# Designing a minibinder against a bacterial DUF2237 domain-containing protein

Target, the DUF2237 domain-containing protein: MDHELNVLGTPLEPCCYAPMTGYFRDGFCRTIQEDTGTHVVCAIVTEDFLEYTKSKGNDLSTPLPYWNFPGLSPGDKWCLCVSRWLEVERVGKAPNILLEATHAKALQYVSLEVLRKYEFVIPK

Starting binder: SFEEDKARLRKMAEEAMARLLYAIKTTRDKKIVEEAYNEVMRVIKEIDDKYSGDPIMQMVLAAASLLAAAGRKLIQELSQ

The predicted pose of the binder on its target:
């Protein structure tokens, strides 16, 4: 198995299988060169985020049964485009992030110091 | 409306992908494939600027990016 790296330099961990997330809907925030949006930020979505992004034309709340998309609720994990995450960060609405599930390519656009401010620590 | 804009972009993506597929499968001419690849990438970028978070648009983006990756590999082969 290929081991892509997360922003911490360790093997990339899955973001979420339920709902099934990822640019390729495989549960990982993986990317390829042609993914110019860089859909690599594993975020724990909030009501504020979901409402904001819906107001910009990106509705993650409404179920799409034909496409096997259940609609997200606050607390769900989802692989976000780096640009969309940065937009909400600029307006103070950025959701927290699972750093171990966030692909290292995010570092081309945002520093680890900034990302650490939003780190969600999974209780052990 | 957002829905009209997304429908326009989906159609643009479908047309760009059809041209790239034709270039890859039929012409196999480096310049033709490069032009079609660049067209797909322009549409991907335009979608990413506004609608990269929409679940349906993400599926379009994923399909377009996989086809574009195939085009890039063919361009590399033709450059030998």
């Amino acid at each position: 198995m290929d081991h892509e790296l997360n922003v911490l330099g360790t093997p990339l961990e899955p973001c979420c299988y339920a709902p099934m997330t990822g640019y390729f809907r495989d549960g990982f925030c993986r990317t390829i060169q042609e993914d110019t949006g860089t859909h690599v930020v594993c975020a724990i979505v909030t009501e504020d985020f979901l409402e904001y992004t819906k107001s910009k034309g990106n509705d993650l709340s409404t179920p799409l049964p034909y496409w096997n998309f259940p609609g997200l609720s606050p607390g769900d994990k989802w692989c976000l485009c780096v640009s969309r995450w940065l937009e909400v960060e600029r307006v103070g609405k950025a959701p927290n992030i699972l750093l171990e599930a966030t692909h290292a390519k995010a570092l081309q656009y945002v520093s680890l110091e900034v990302l650490r401010k939003y780190e969600f620590v999974i209780p052990k | 409306s957002f829905e009209e804009d997304k429908a326009r972009l989906r159609k643009m993506a479908e047309e760009a992908m059809a041209r790239l597929l034709y270039a890859i499968k039929t012409t196999r001419d480096k310049k033709i494939v490069e032009e079609a690849y660049n067209e797909v990438m322009r549409v991907i970028k335009e979608i990413d600027d506004k609608y990269s978070g929409d679940p349906i648009m993400q599926m379009v983006l994923a399909a377009a990016s996989l086809l574009a990756a195939a085009g890039r590999k063919l361009i590399q082969e033709l450059s030998q």

All structures and outcomes described here are model predictions, not experimental measurements.

## The central loop and its flanking helices

Round 1 makes the binder substitutions R10I/D48N/Q58N. R10 has no steady partner, D48 hydrogen-bonds to target T36, G37 and R84 while sitting near the like-charged D35, and Q58 bonds to target R25. Compared with the starting design, the variant shows a loss of predicted affinity. Binder N48 escapes the repulsion but bonds only to target T36, and binder N58 trades target R25 for H39. The lost bonds may outweigh the relief, though the substitutions cannot be separated.

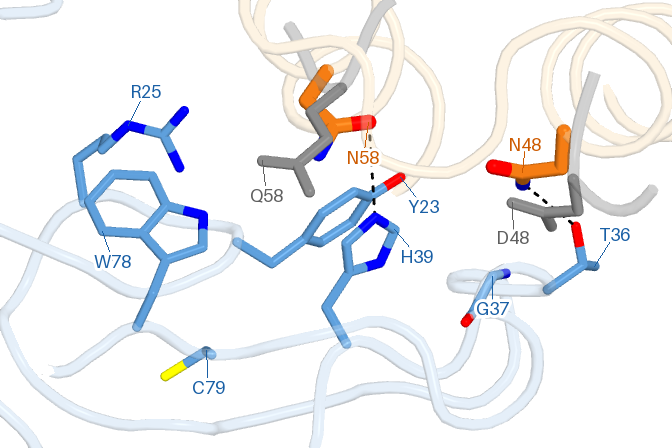
D48N/Q58N near target R25, T36, G37 and H39, with old side chains gray, new ones orange and target residues blue. Only one of the repeated predictions is pictured each time, with dashes for its possible hydrogen bonds; only those that persist from model to model count as bonds in the text.

Round 2 tries G53D on the starting design, at a loop glycine whose backbone bonds to target N58. Predicted binding goes up, and this variant becomes the current lead. D53 keeps that bond, rests against target N58, L80 and R84, and hydrogen-bonds to the backbone of target C81. The carboxylate probably fills an empty space where a backbone amide can satisfy it.

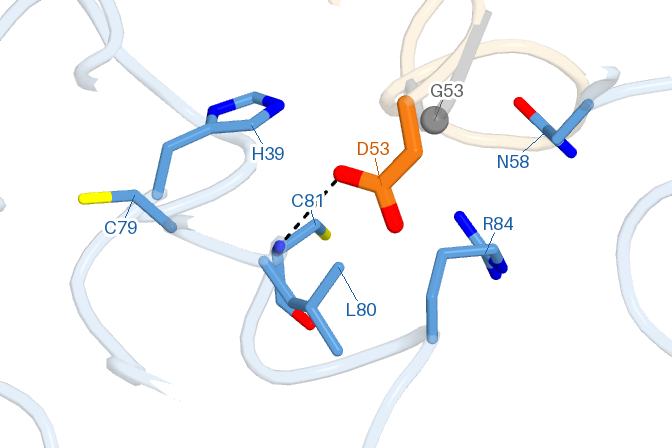
G53D among target N58, L80, C81 and R84.

Round 3 tests A68Y in helix 3, where alanine touches target E34. Per the model, recognition is probably severely impaired. Y68 bonds to the backbone of target E34, but binder Y37 and M41 lose their hold on that residue. The ring seems to crowd out more useful contacts than it supplies.

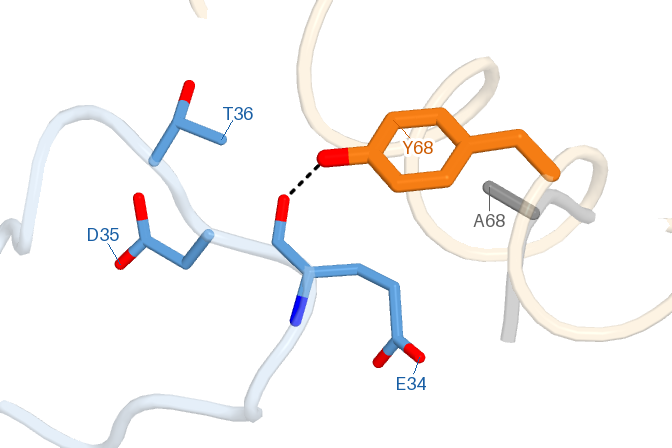
A68Y beside target E34, D35 and T36.

Round 4 introduces A62P where helix 3 meets target Y23 and F24. The prediction is roughly equivalent to that for the current lead, which stays. P62 touches the same rings, so this small nonpolar side chain apparently does alanine's job.

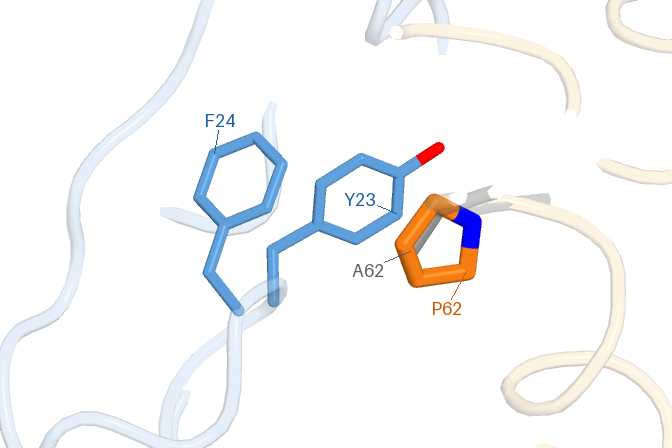
A62P beside target Y23 and F24.

Round 5 combines I44V/S52T/L61F. I44 touches target T36, S52 bonds to target H39, N58 and R84, and L61 lies against target Y23. The modelled interaction is far weaker than the current lead's. The binder cannot be placed reliably, so contacts cannot tell us which substitution is responsible.

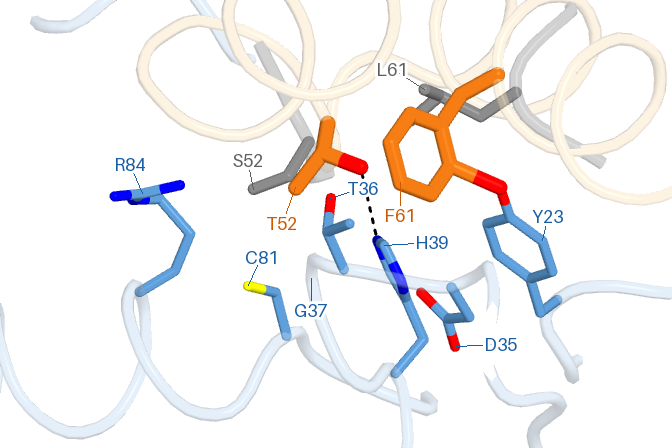
S52T/L61F with target Y23, H39, C81 and R84.

## Around target K56 and G57, and along helix 3

Round 6 makes F2M in helix 1, where phenylalanine lies over target S55, K56 and G57. Predicted affinity shows essentially no change, and the current lead stands. M2 touches only target G57, suggesting that the ring's other contacts contribute little.

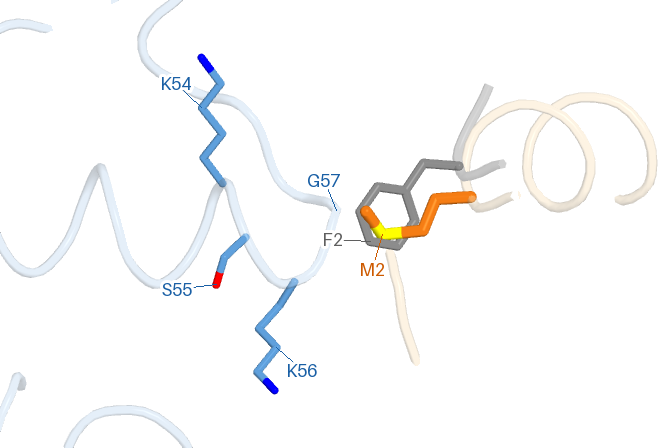
F2M near target S55, K56 and G57.

Round 7 tries Y51W/S52P/A62T. Y51 rests on target G57, S52 bonds to target H39, N58 and R84, and A62 touches target Y23 and F24. Computed binding rises, and all three substitutions pass into the current lead. W51 adds a bond to the backbone of target K56, and T62 to that of target Y23. P52 keeps the backbone bond to target H39 and leans on target C81 and R84. The new bonds or a stiffer loop could help, but no substitution can be credited alone.

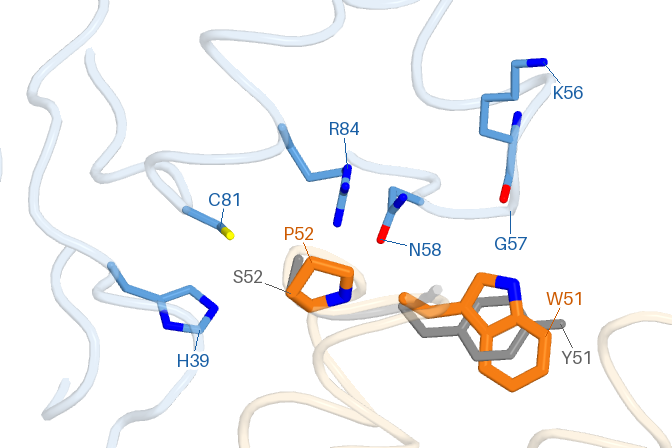
Y51W/S52P with target H39, K56, G57, C81 and R84.

Round 8 tests W51L/R72Y. W51 engages target K56 and G57, while R72 bonds to target Q33 and forms a salt bridge with target E34. The model indicates greatly impaired recognition and settles on no trustworthy complex. Losing the aromatic ring at 51, the positive charge at 72, or both is a plausible cause.

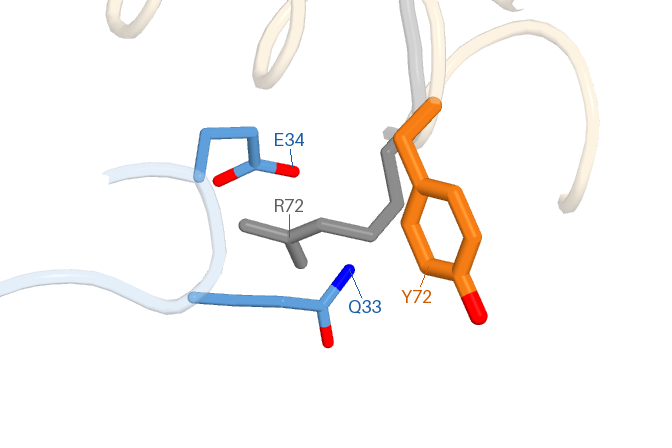
R72Y beside target Q33 and E34.

Round 9 combines F2N/P52G/I56A. F2 touches target K56 and G57, P52 target H39, C81 and R84, and I56 target L64 and W67. The prediction comes out worse than for the current lead. N2 has no steady contact, G52 retains only the bond to target H39, and A56 no longer reaches target L64. Binder D53 also loses target N58. The combined loss of nonpolar surface may loosen the interface.

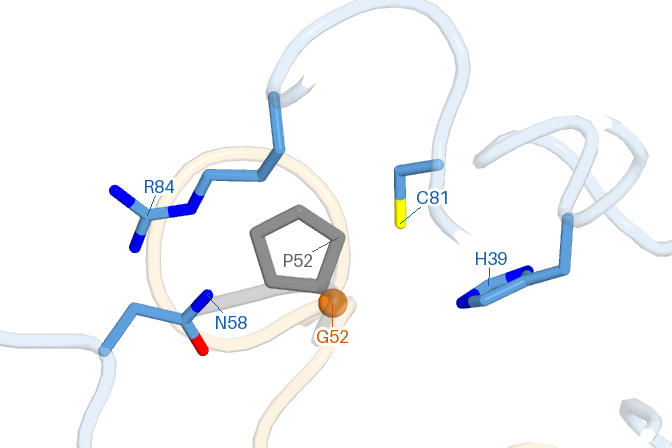
P52G among target H39, N58, C81 and R84.

Round 10 makes K50Q/W51N. K50 only grazes target K56 and N58, whereas W51 bonds to target K56 and covers target G57. The predicted interaction is much weaker than the current lead's. The Q50 backbone bonds to target R84, but N51 merely brushes that arginine and keeps none of tryptophan's contacts. Loss of the ring is the likelier cause, although it is not isolated here.

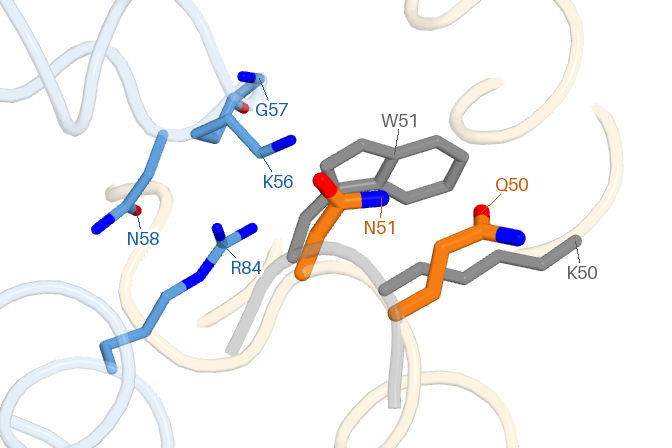
K50Q/W51N near target K56, G57, N58 and R84.

## The target's E34 patch and C81 site

Round 11 introduces I56W/A68R/R72Y. I56 meets target L64 and W67, A68 touches target E34, and R72 engages target Q33 and E34. Relative to the current lead, the variant shows a large loss of predicted affinity. No dependable arrangement emerges. Added bulk and removal of the salt-bridging R72 are reasonable suspects, in keeping with rounds 3 and 8.

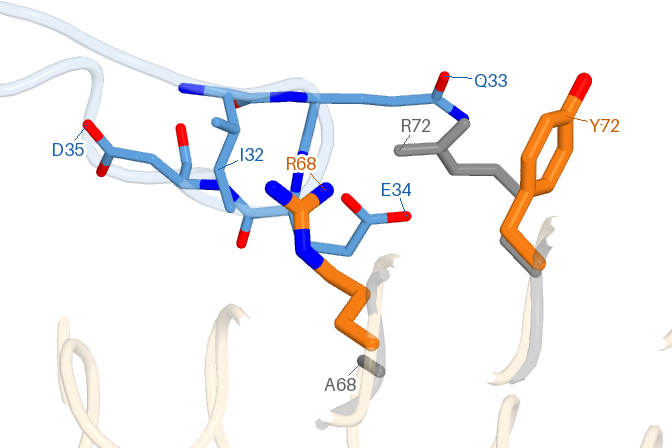
A68R/R72Y laid onto the earlier design's pose, near target Q33 and E34.

Round 12 tries D53E, where aspartate contacts target N58 and L80 and bonds to the backbone of target C81. Predicted binding is about flat, and the current lead keeps D53. E53 preserves these contacts and also touches target R84. The site apparently accepts a longer side chain that still delivers a carboxylate.

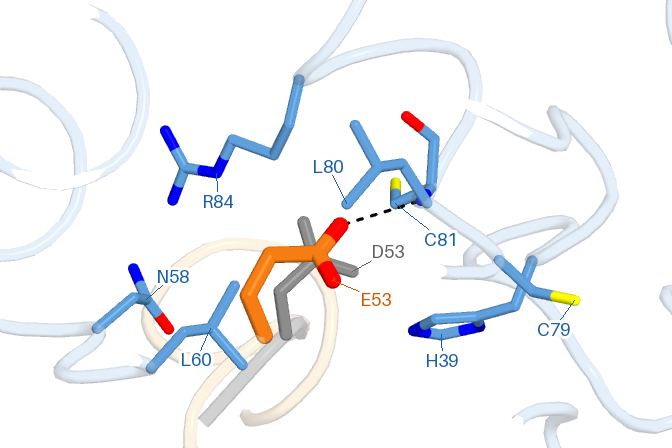
D53E among target N58, L80, C81 and R84.

Round 13 tests D53W, replacing the same partner of target N58, L80 and C81. According to the model, recognition probably suffers badly. The binder's placement is too uncertain to read contacts, but an indole is presumably too large here and cannot accept a hydrogen bond as a carboxylate does.

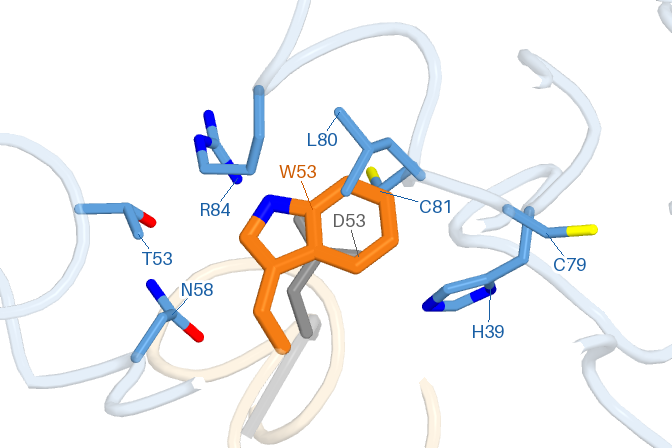
D53W laid onto the earlier design's pose, among target N58, L80, C81 and R84.

Round 14 makes M41N in helix 2, where methionine lies against target E34. The computed result is far worse than the current lead's. N41 scarcely reaches the glutamate, and binder D48 loses its bond to the backbone of target T36. Even a charged residue has a nonpolar stem, which methionine probably covers better than short, polar asparagine.

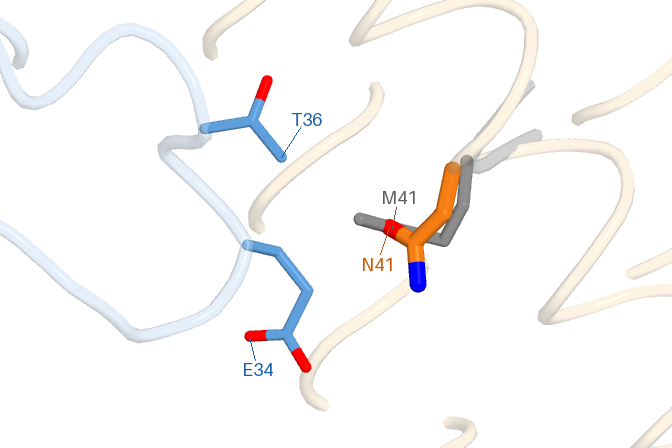
M41N near target E34 and T36.

Round 15 introduces D53V at the aspartate bonded to target N58 and C81. The interaction is predicted to be far weaker than the current lead's. V53 touches target N58, L60 and R84 but loses target L80 and the bond to C81. Since glutamate keeps that bond and is tolerated, an acceptor seems to matter more than simply filling the space.

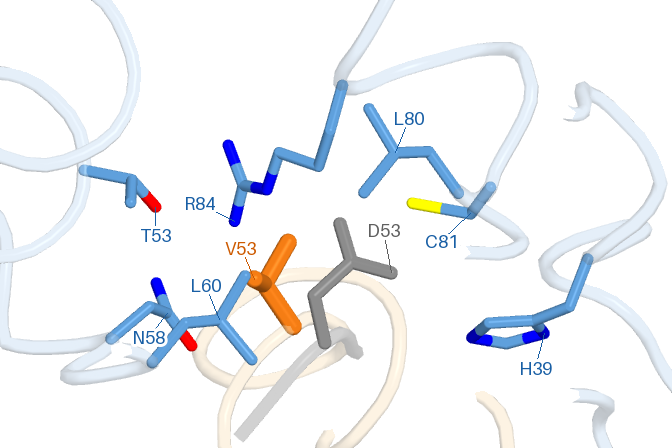
D53V among target N58, L60, C81 and R84.

## The loop and the neighboring aromatic surface

Round 16 combines S1N/W51Y/D53E. S1 has no steady partner, W51 engages target K56 and G57, and D53 meets target N58, L80 and C81. Expected affinity is about unchanged, and the current lead is retained. N1 remains free, Y51 covers target G57 without bonding to K56, and E53 still bonds to target C81. This suggests that the ring at 51 matters more than its hydrogen bond.

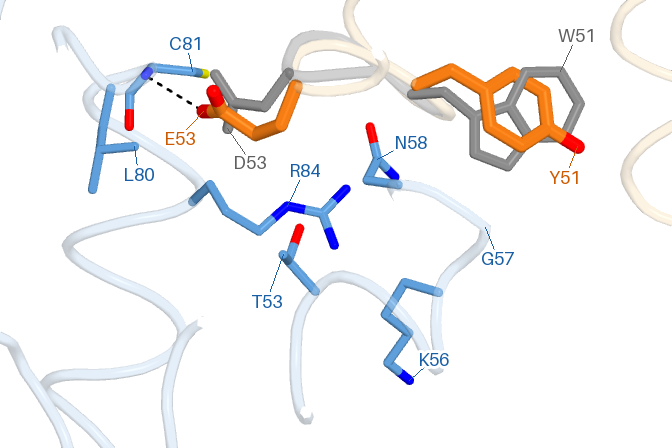
W51Y/D53E with target K56, G57, N58 and C81.

Round 17 tries W51A/D53L/L66K. W51 covers target G57, D53 bonds to target C81, and L66 rests on target F24. Predicted binding falls steeply, and the model finds no convincing pose. Removing the ring, removing the carboxylate and placing a charge beside a phenylalanine could each contribute.

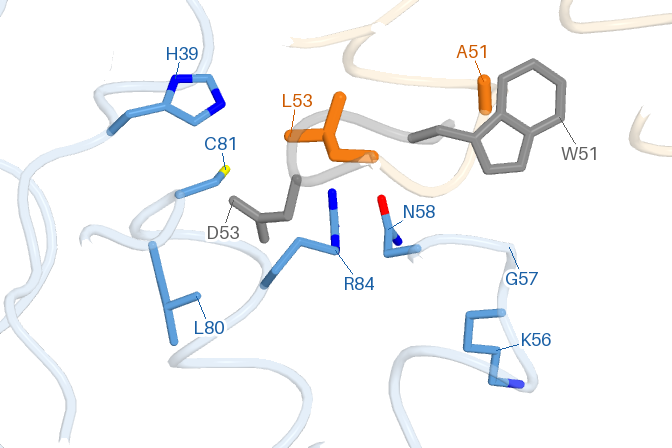
W51A/D53L laid onto the earlier design's pose, near target G57, N58, L80 and C81.

Round 18 tests D54Q/Q58S/A69Y. The D54 backbone bonds to target N58, Q58 touches target Y23 and bonds to target R25 and H39, and A69 skims target I32 and E34. The model points to strongly impaired recognition. Q54 bonds to the backbone of target D59 instead, while S58 and Y69 only graze target R25 and E34, respectively. Binder F2 and K6 also lose target G57, so the substitutions together may shift how the binder sits.

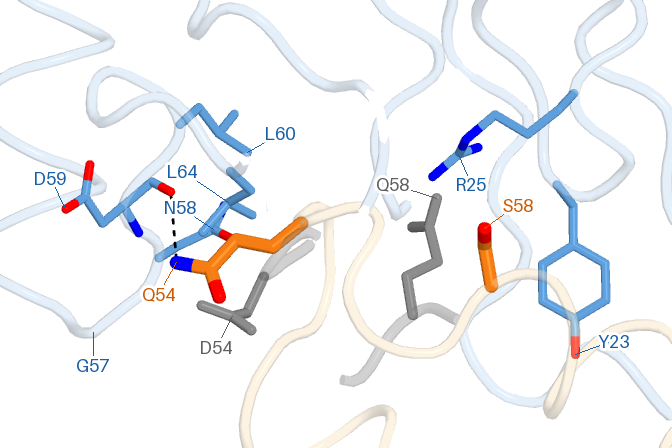
D54Q/Q58S near target Y23, R25, N58 and D59.

Round 19 makes P52G/M59V. P52 bonds to target H39 and leans on target C81 and R84, while M59 touches target W67. The prediction is better, and the variant becomes the current lead. G52 keeps the bond to target H39, and V59 stays against target W67. The backbones of binder D49 and K50 gain bonds to target R84 and N58, respectively, and D53 now rests against target C81, although Q58 loses target Y23 and H39. The loop may settle more closely, but P52G also appears in the predicted loss of round 9, so glycine cannot be credited alone.

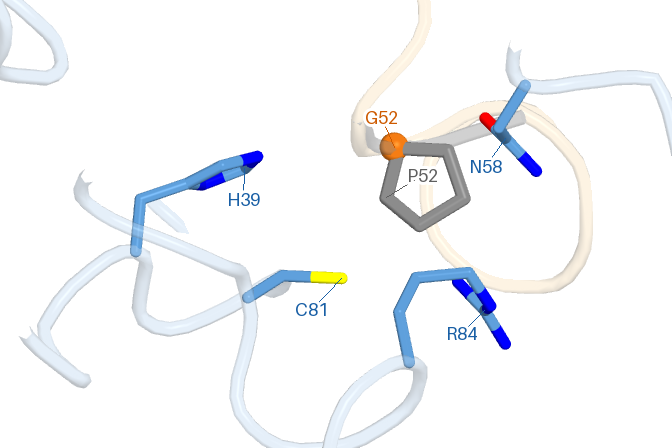
P52G with target H39, N58, C81 and R84.

## The whole interface

The best design overall comes from round 19 and carries Y51W/S52G/G53D/M59V/A62T relative to the start. Its predicted binding is far better than the starting design's, and its interface is modelled with confidence.

Final binder: SFEEDKARLRKMAEEAMARLLYAIKTTRDKKIVEEAYNEVMRVIKEIDDKWGDDPIMQVVLTAASLLAAAGRKLIQELSQ

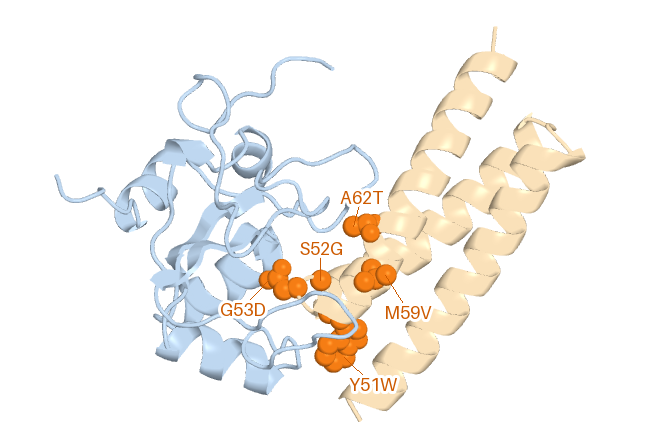
The final complex, with the target pale blue, the binder pale orange and side chains that differ from the start as orange spheres.

The predictions most clearly favor a carboxylate at binder position 53, aspartate or glutamate, bonded to the backbone of target C81. Valine and tryptophan are strongly disfavored there. They also appear to favor tyrosine or tryptophan at 51, over target G57, though that evidence comes from combined substitutions. Glycine and proline at 52 each feature in a predicted gain, with the backbone bond to target H39 intact.

Around target E34, the predictions favor a long nonpolar side chain at binder position 41 and a small one at 68, alongside the Y37 hydrogen bond and R72 salt bridge. With less direct support, they favor keeping binder D48 by target T36 and G37, Q58 by target R25, and nonpolar residues at 55, 56, 59, 61 and 66 against the target's leucines and aromatic rings. Small side chains at 62 suit target Y23. The changes to avoid, on these predictions, are removing the loop's ring or carboxylate, crowding target E34, and replacing its methionine partner with a short polar residue.